Client: The target is excinuclease ABC subunit B from Hyphomicrobiales, possibly just one domain of it: MFRAFVIYMLTVAPALAWEARSGAVCELVNDGEGAQVRVTFDPAIPEYAIAVTPGRALQDGPVFAMRFDGSRSNTIATDRHVLSGDGATVTVRDRGFGNVLDGLEFNHTATVLLGDQAIAVPLDGAGPAVRAFRDCASGLSV
The starting nanobody is: DVQLQESGGGLVQAGGSLRLSCAASGSLLDFFSVGWWRQAPGKEREFVARIILSTYIELADSVKGRFTISIDSAENTLALQMNRLKPEDTAVYYCFAFDTSKYWGQGTQVTVSS
Where do they meet?

Consultant: The target offers strand residues, including A65, L113, Q117 and A118, and loop residues P62, V63, G115 and D116. The binder's CDR2 covers P62 and V63, CDR1 meets A65 and L113, and CDR3 lies against L113 and D116 through A118. Numbering is sequential along each chain. Every structure and outcome here is computed rather than measured. Each variant is compared with the template, the best design so far.

Client: Does the F32→L + F98→Q variant lose affinity?

Consultant: Yes, predicted affinity falls sharply. In the template, binder F32 rests on target A65 and L113, while binder F98 spans target L113 and D116 through A118. The variant has no reliable placement. Losing aromatic surface may be responsible, but neither change is isolated.

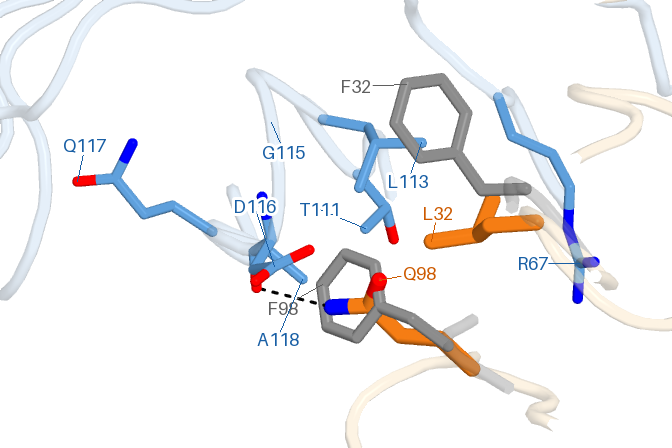
F32→L + F98→Q near target L113 and D116, with old side chains gray, new ones orange and target residues blue. In every panel, a dashed line is a polar contact in that particular model; the description keeps to bonds found in a majority of the models.

Client: Does T100→L enhance affinity over the template?

Consultant: No, predicted affinity is diminished. This CDR3 residue trades target A118 for T111, and binder Y56 loses target P62. The bulkier leucine may shift the fit.

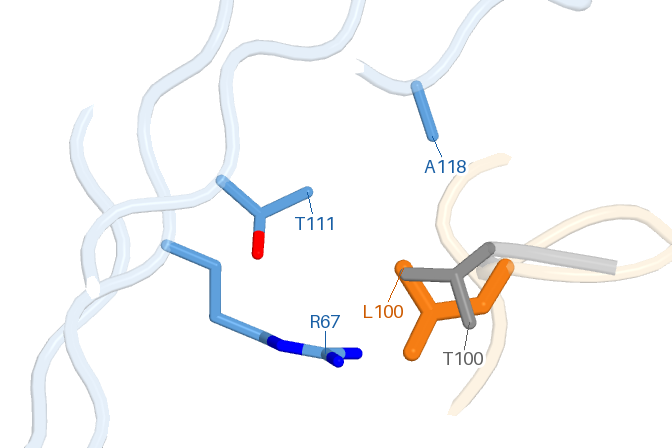
T100→L near target R67, T111 and A118.

Client: Would I52→V + Y56→F be preferred over the template?

Consultant: No, the template is predicted to bind better. In CDR2, valine keeps isoleucine's contacts with target P62 and V63, but phenylalanine reaches only V63 where tyrosine reaches both. The trimmed pair probably covers this loop less fully.

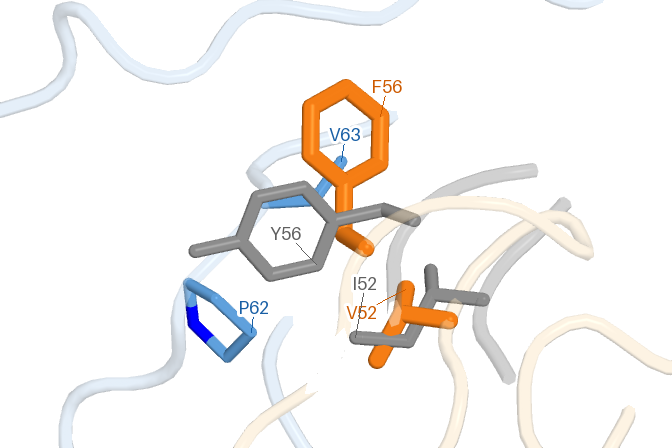
I52→V + Y56→F beside target P62 and V63.

Client: Does S33→Q + S101→G bind less or more avidly?

Consultant: About equally, by prediction, so neither change is kept. In CDR1, serine only grazes target G115, whereas glutamine hydrogen-bonds to its backbone, and binder F32 gains target L114. Binder position 101 makes no lasting contact either way. The added contacts bring no evident benefit.

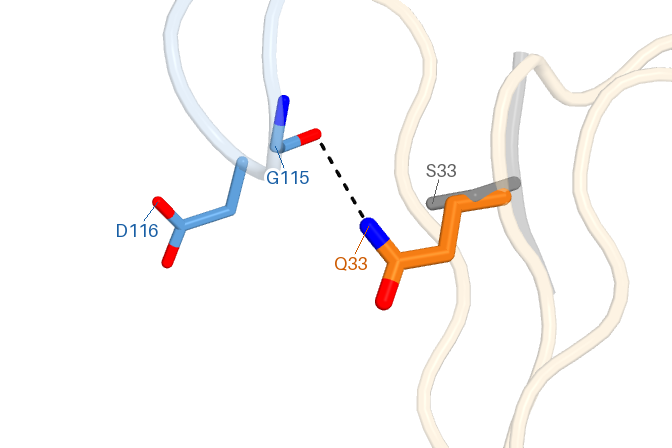
S33→Q beside target G115 and D116.

Client: In what direction, if any, would F98→Y move binding?

Consultant: Steeply downward, in the prediction. Phenylalanine fits against target L113 and D116 through A118, but with tyrosine the binder cannot be placed confidently. The extra hydroxyl may be crowded, or buried without a partner.

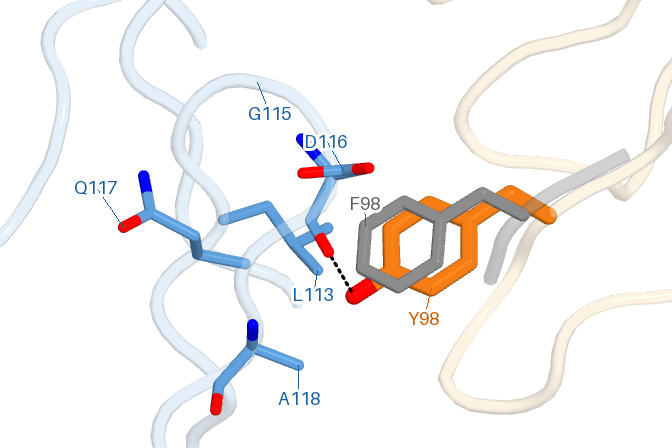
F98→Y among target L113, D116, Q117 and A118.

Client: Is L53→E + K102→R bad news for binding?

Consultant: Yes, predicted binding suffers badly. Binder L53 skims target V63, A65, T75 and A77, and binder K102 forms a salt bridge with target D116. No dependable arrangement remains. A charge beside that largely nonpolar patch could be costly, though arginine may contribute too.

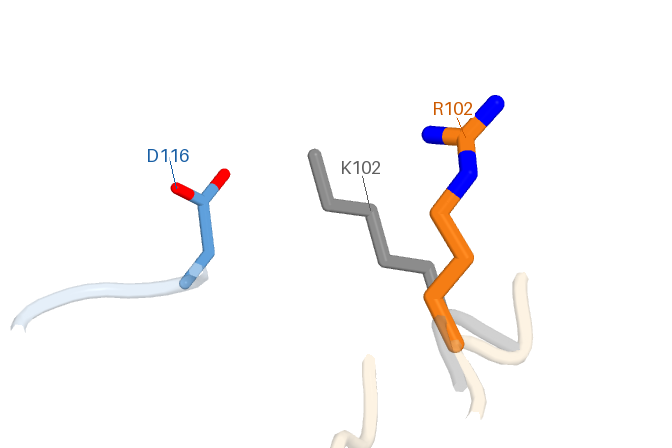
K102→R near target D116, with the variant laid onto the template's pose.

Client: Does R50→L + E58→F lose affinity?

Consultant: Yes, predicted affinity drops. In CDR2, leucine gives up arginine's faint contacts with target P62, G115 and D116, while F58 keeps target P62 and adds V63. However, binder Y56, F96 and F98 lose target P62, D116 and L113 respectively, suggesting a local gain that unsettles the wider interface.

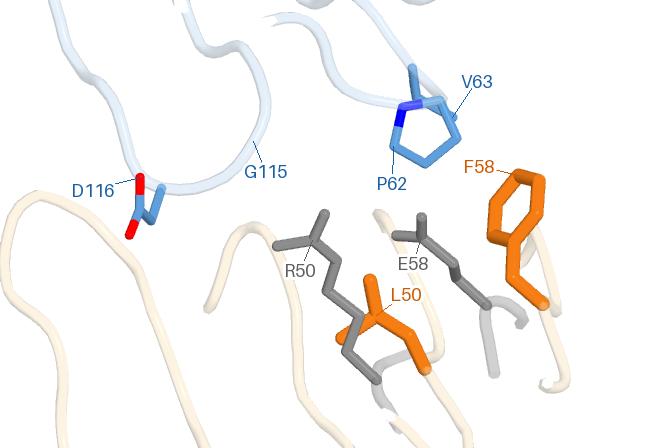
R50→L + E58→F near target P62, V63 and D116.

Client: Does R50→P show enhanced affinity?

Consultant: No, modelled affinity is greatly diminished. Proline lacks even arginine's light contacts, and binder T100 loses target A118, although binder F32 gains target V63. Proline may distort the backbone supporting CDR2.

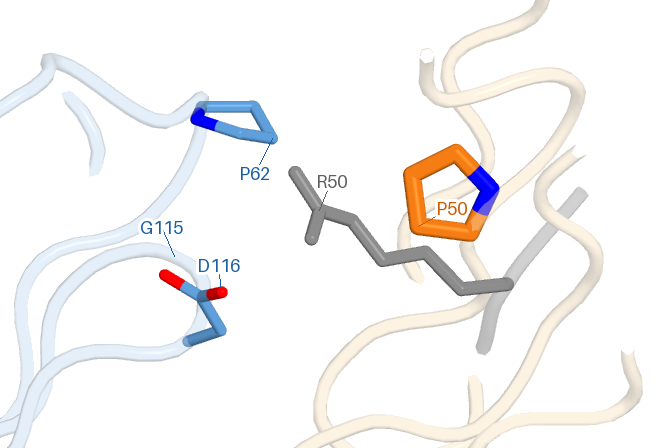
R50→P near target P62, G115 and D116.

Client: Would L53→Y + F98→Y be preferred for engaging the target?

Consultant: No, the template is expected to bind far better. Binder L53's light contacts and F98's broad packing give way to an uncertain placement. F98→Y is already damaging alone, so this says little about L53→Y.

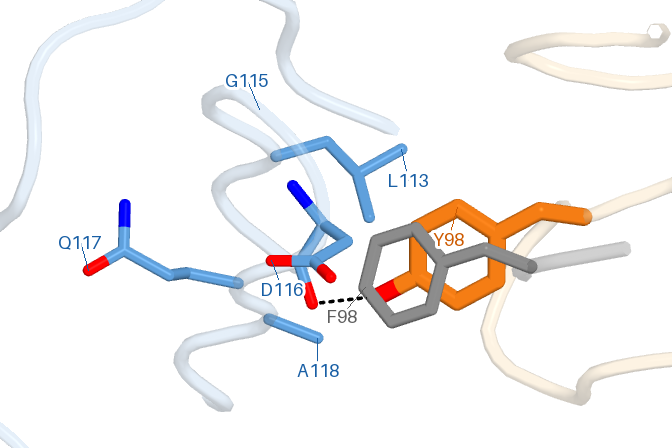
F98→Y beside target L113 and G115 through A118.

Client: Does S33→H bind less or more avidly than the template?

Consultant: More avidly, by prediction, and it becomes the template. Where serine brushes target G115, histidine hydrogen-bonds to that backbone and to target D116. Binder R50 takes over the D116 salt bridge from K102, F32 gains target L114, and F98 loses target L113. Glutamine also reaches G115, so histidine's bond to D116 plausibly makes the difference.

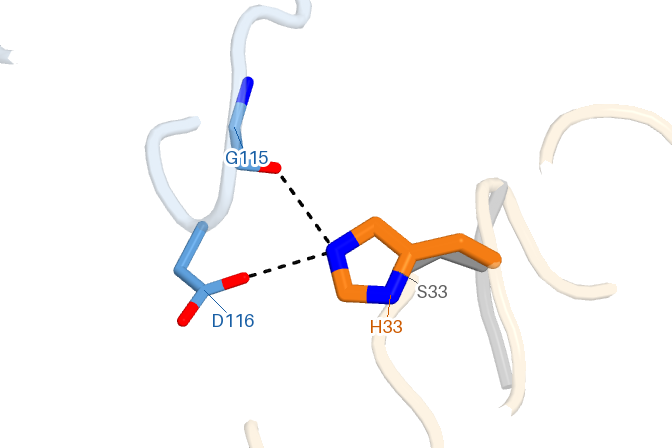
S33→H beside target G115 and D116.

Client: Which way, if any, would I52→L + L53→Y move binding?

Consultant: Far downward, as modelled. Binder I52 sits against target P62 and V63, and binder L53 now rests on target T75. The variant finds no convincing fit. Altered branching or the larger ring might crowd this surface.

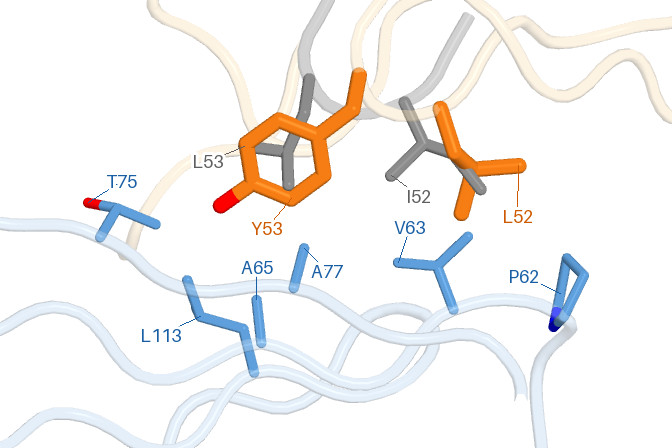
I52→L + L53→Y near target P62, V63, T75 and A77.

Client: Frankly, is F32→E + R50→Y bad news?

Consultant: Yes, predicted binding suffers heavily, and the binder's position becomes uncertain. The template's F32 covers target V63, A65, L113 and L114, and its R50 pairs with target D116. Glutamate probably suits that greasy patch poorly, and tyrosine cannot form the salt bridge, but their effects are entangled.

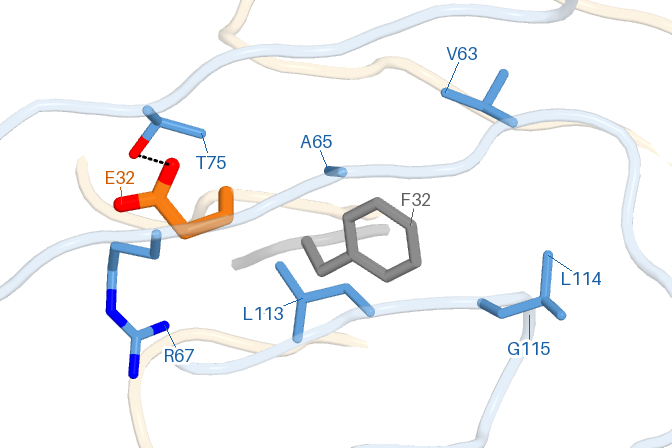
F32→E among target V63, A65, L113 and L114.

Client: Does the F96→W variant lose affinity?

Consultant: Yes, the computed loss is large. Either ring in CDR3 touches target D116, but with tryptophan, binder H33 and R50 lose their bonds to it, and F32 loses target L114. Binder K102 regains its salt bridge, yet the bigger ring seems to disrupt more than that restores.

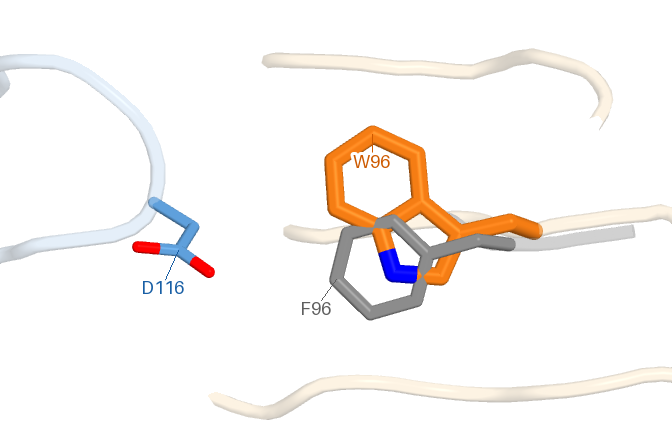
F96→W beside target D116.

Client: Does Y56→S enhance affinity?

Consultant: No, predicted affinity is diminished. Tyrosine lies across target P62 and V63, whereas serine scarcely reaches V63. It is probably too small to cover this nonpolar loop.

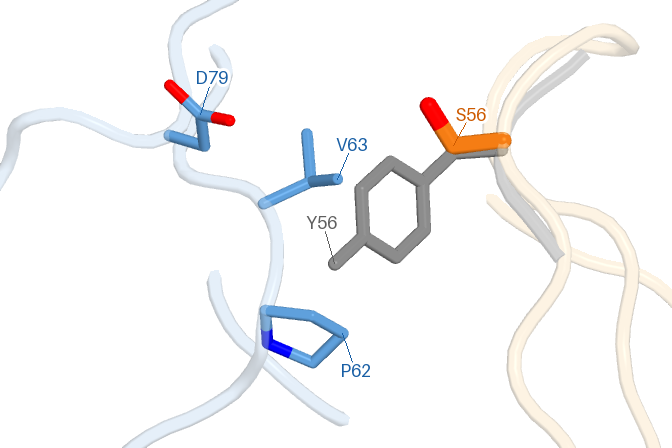
Y56→S near target P62, V63 and D79.

Client: Would S101→G alone be preferred over the template?

Consultant: No, neither is predicted to bind better, so serine stays. Neither residue steadily touches the target, which may explain the tolerance at this CDR3 position.

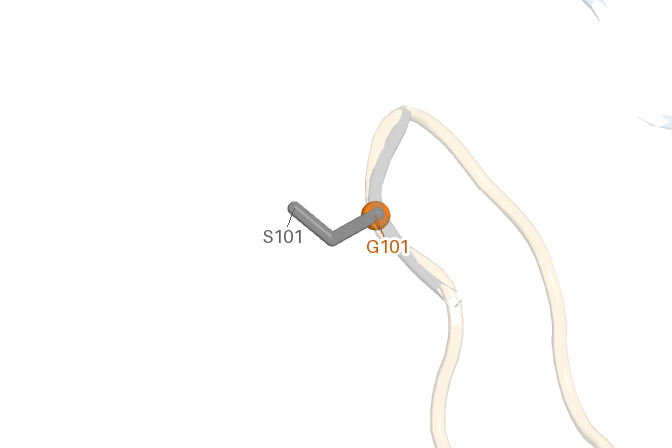
S101→G, with no target residue close enough to draw.

Client: Does K102→N bind less or more avidly?

Consultant: Less avidly, in the prediction. Lysine only brushes target D116 in this template, and asparagine makes no lasting contact. A positive charge near that aspartate may help even without a steady salt bridge.

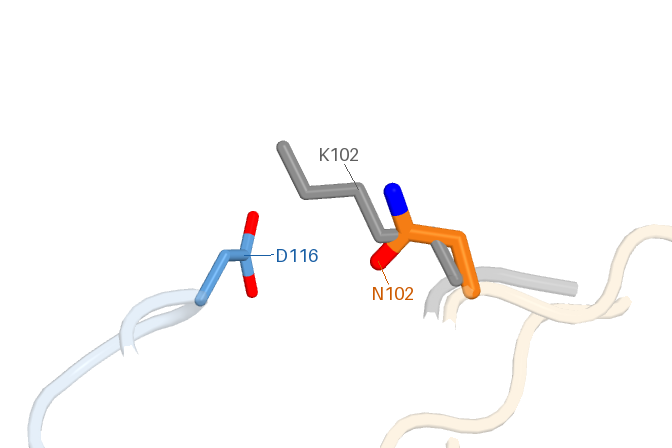
K102→N near target D116.

Client: In what direction, if any, would R50→L + F96→D move binding?

Consultant: Upward, by prediction, and both changes are kept. Leucine gives up arginine's salt bridge to target D116 and just grazes target P62, while aspartate loses phenylalanine's contact with D116. Binder K102 recovers its salt bridge to D116, and binder E58 leaves P62. The contacts don't readily explain the gain. Smaller side chains might ease crowding around D116, but neither earns the credit alone.

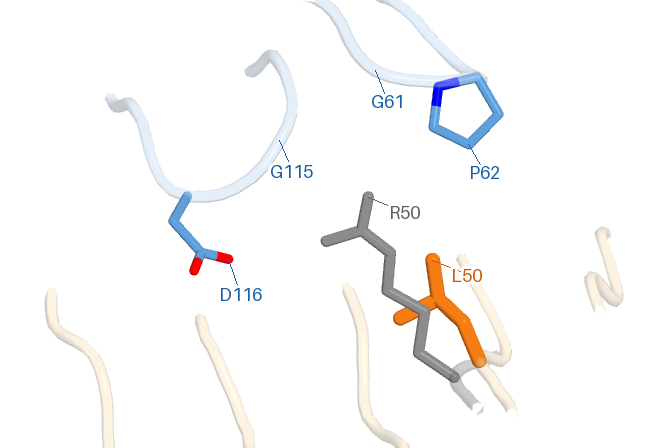
R50→L near target G61, P62, G115 and D116.

Client: Which design is best overall?

Consultant: The one carrying S33→H + R50→L + F96→D, predicted to bind far better than the start, with a confidently modelled interface: DVQLQESGGGLVQAGGSLRLSCAASGSLLDFFHVGWWRQAPGKEREFVALIILSTYIELADSVKGRFTISIDSAENTLALQMNRLKPEDTAVYYCDAFDTSKYWGQGTQVTVSS

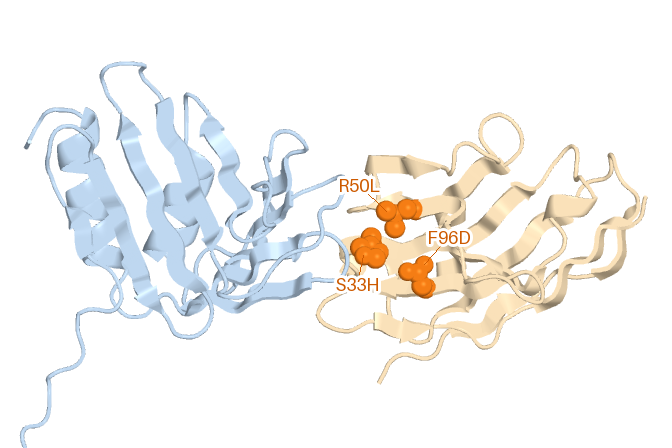
The final complex, with the target pale blue, the binder pale orange, and S33→H, R50→L and F96→D as orange spheres.

Client: What does this target want from a binder?

Consultant: The predictions favor nonpolar cover beside well-placed polar bonds. Binder F32 supplies a ring for target V63, A65, L113 and L114. Binder I52 covers target P62 and V63, helped at V63 by Y56's ring, while binder L53 meets target T75 and the small T100 meets target A118. At the target's G115 and D116, they favor histidine at binder position 33 for hydrogen bonds and lysine at 102 for charge, with phenylalanine at 98 against target D116 and Q117. Binder L50 and D96 are supported only as a pair.

They argue against tyrosine at binder position 98, tryptophan at 96, proline at 50, leucine at 100, serine at 56 and asparagine at 102. Acidic residues at 32 or 53, facing largely nonpolar surface, also look unfavorable, though that evidence comes only from combined changes.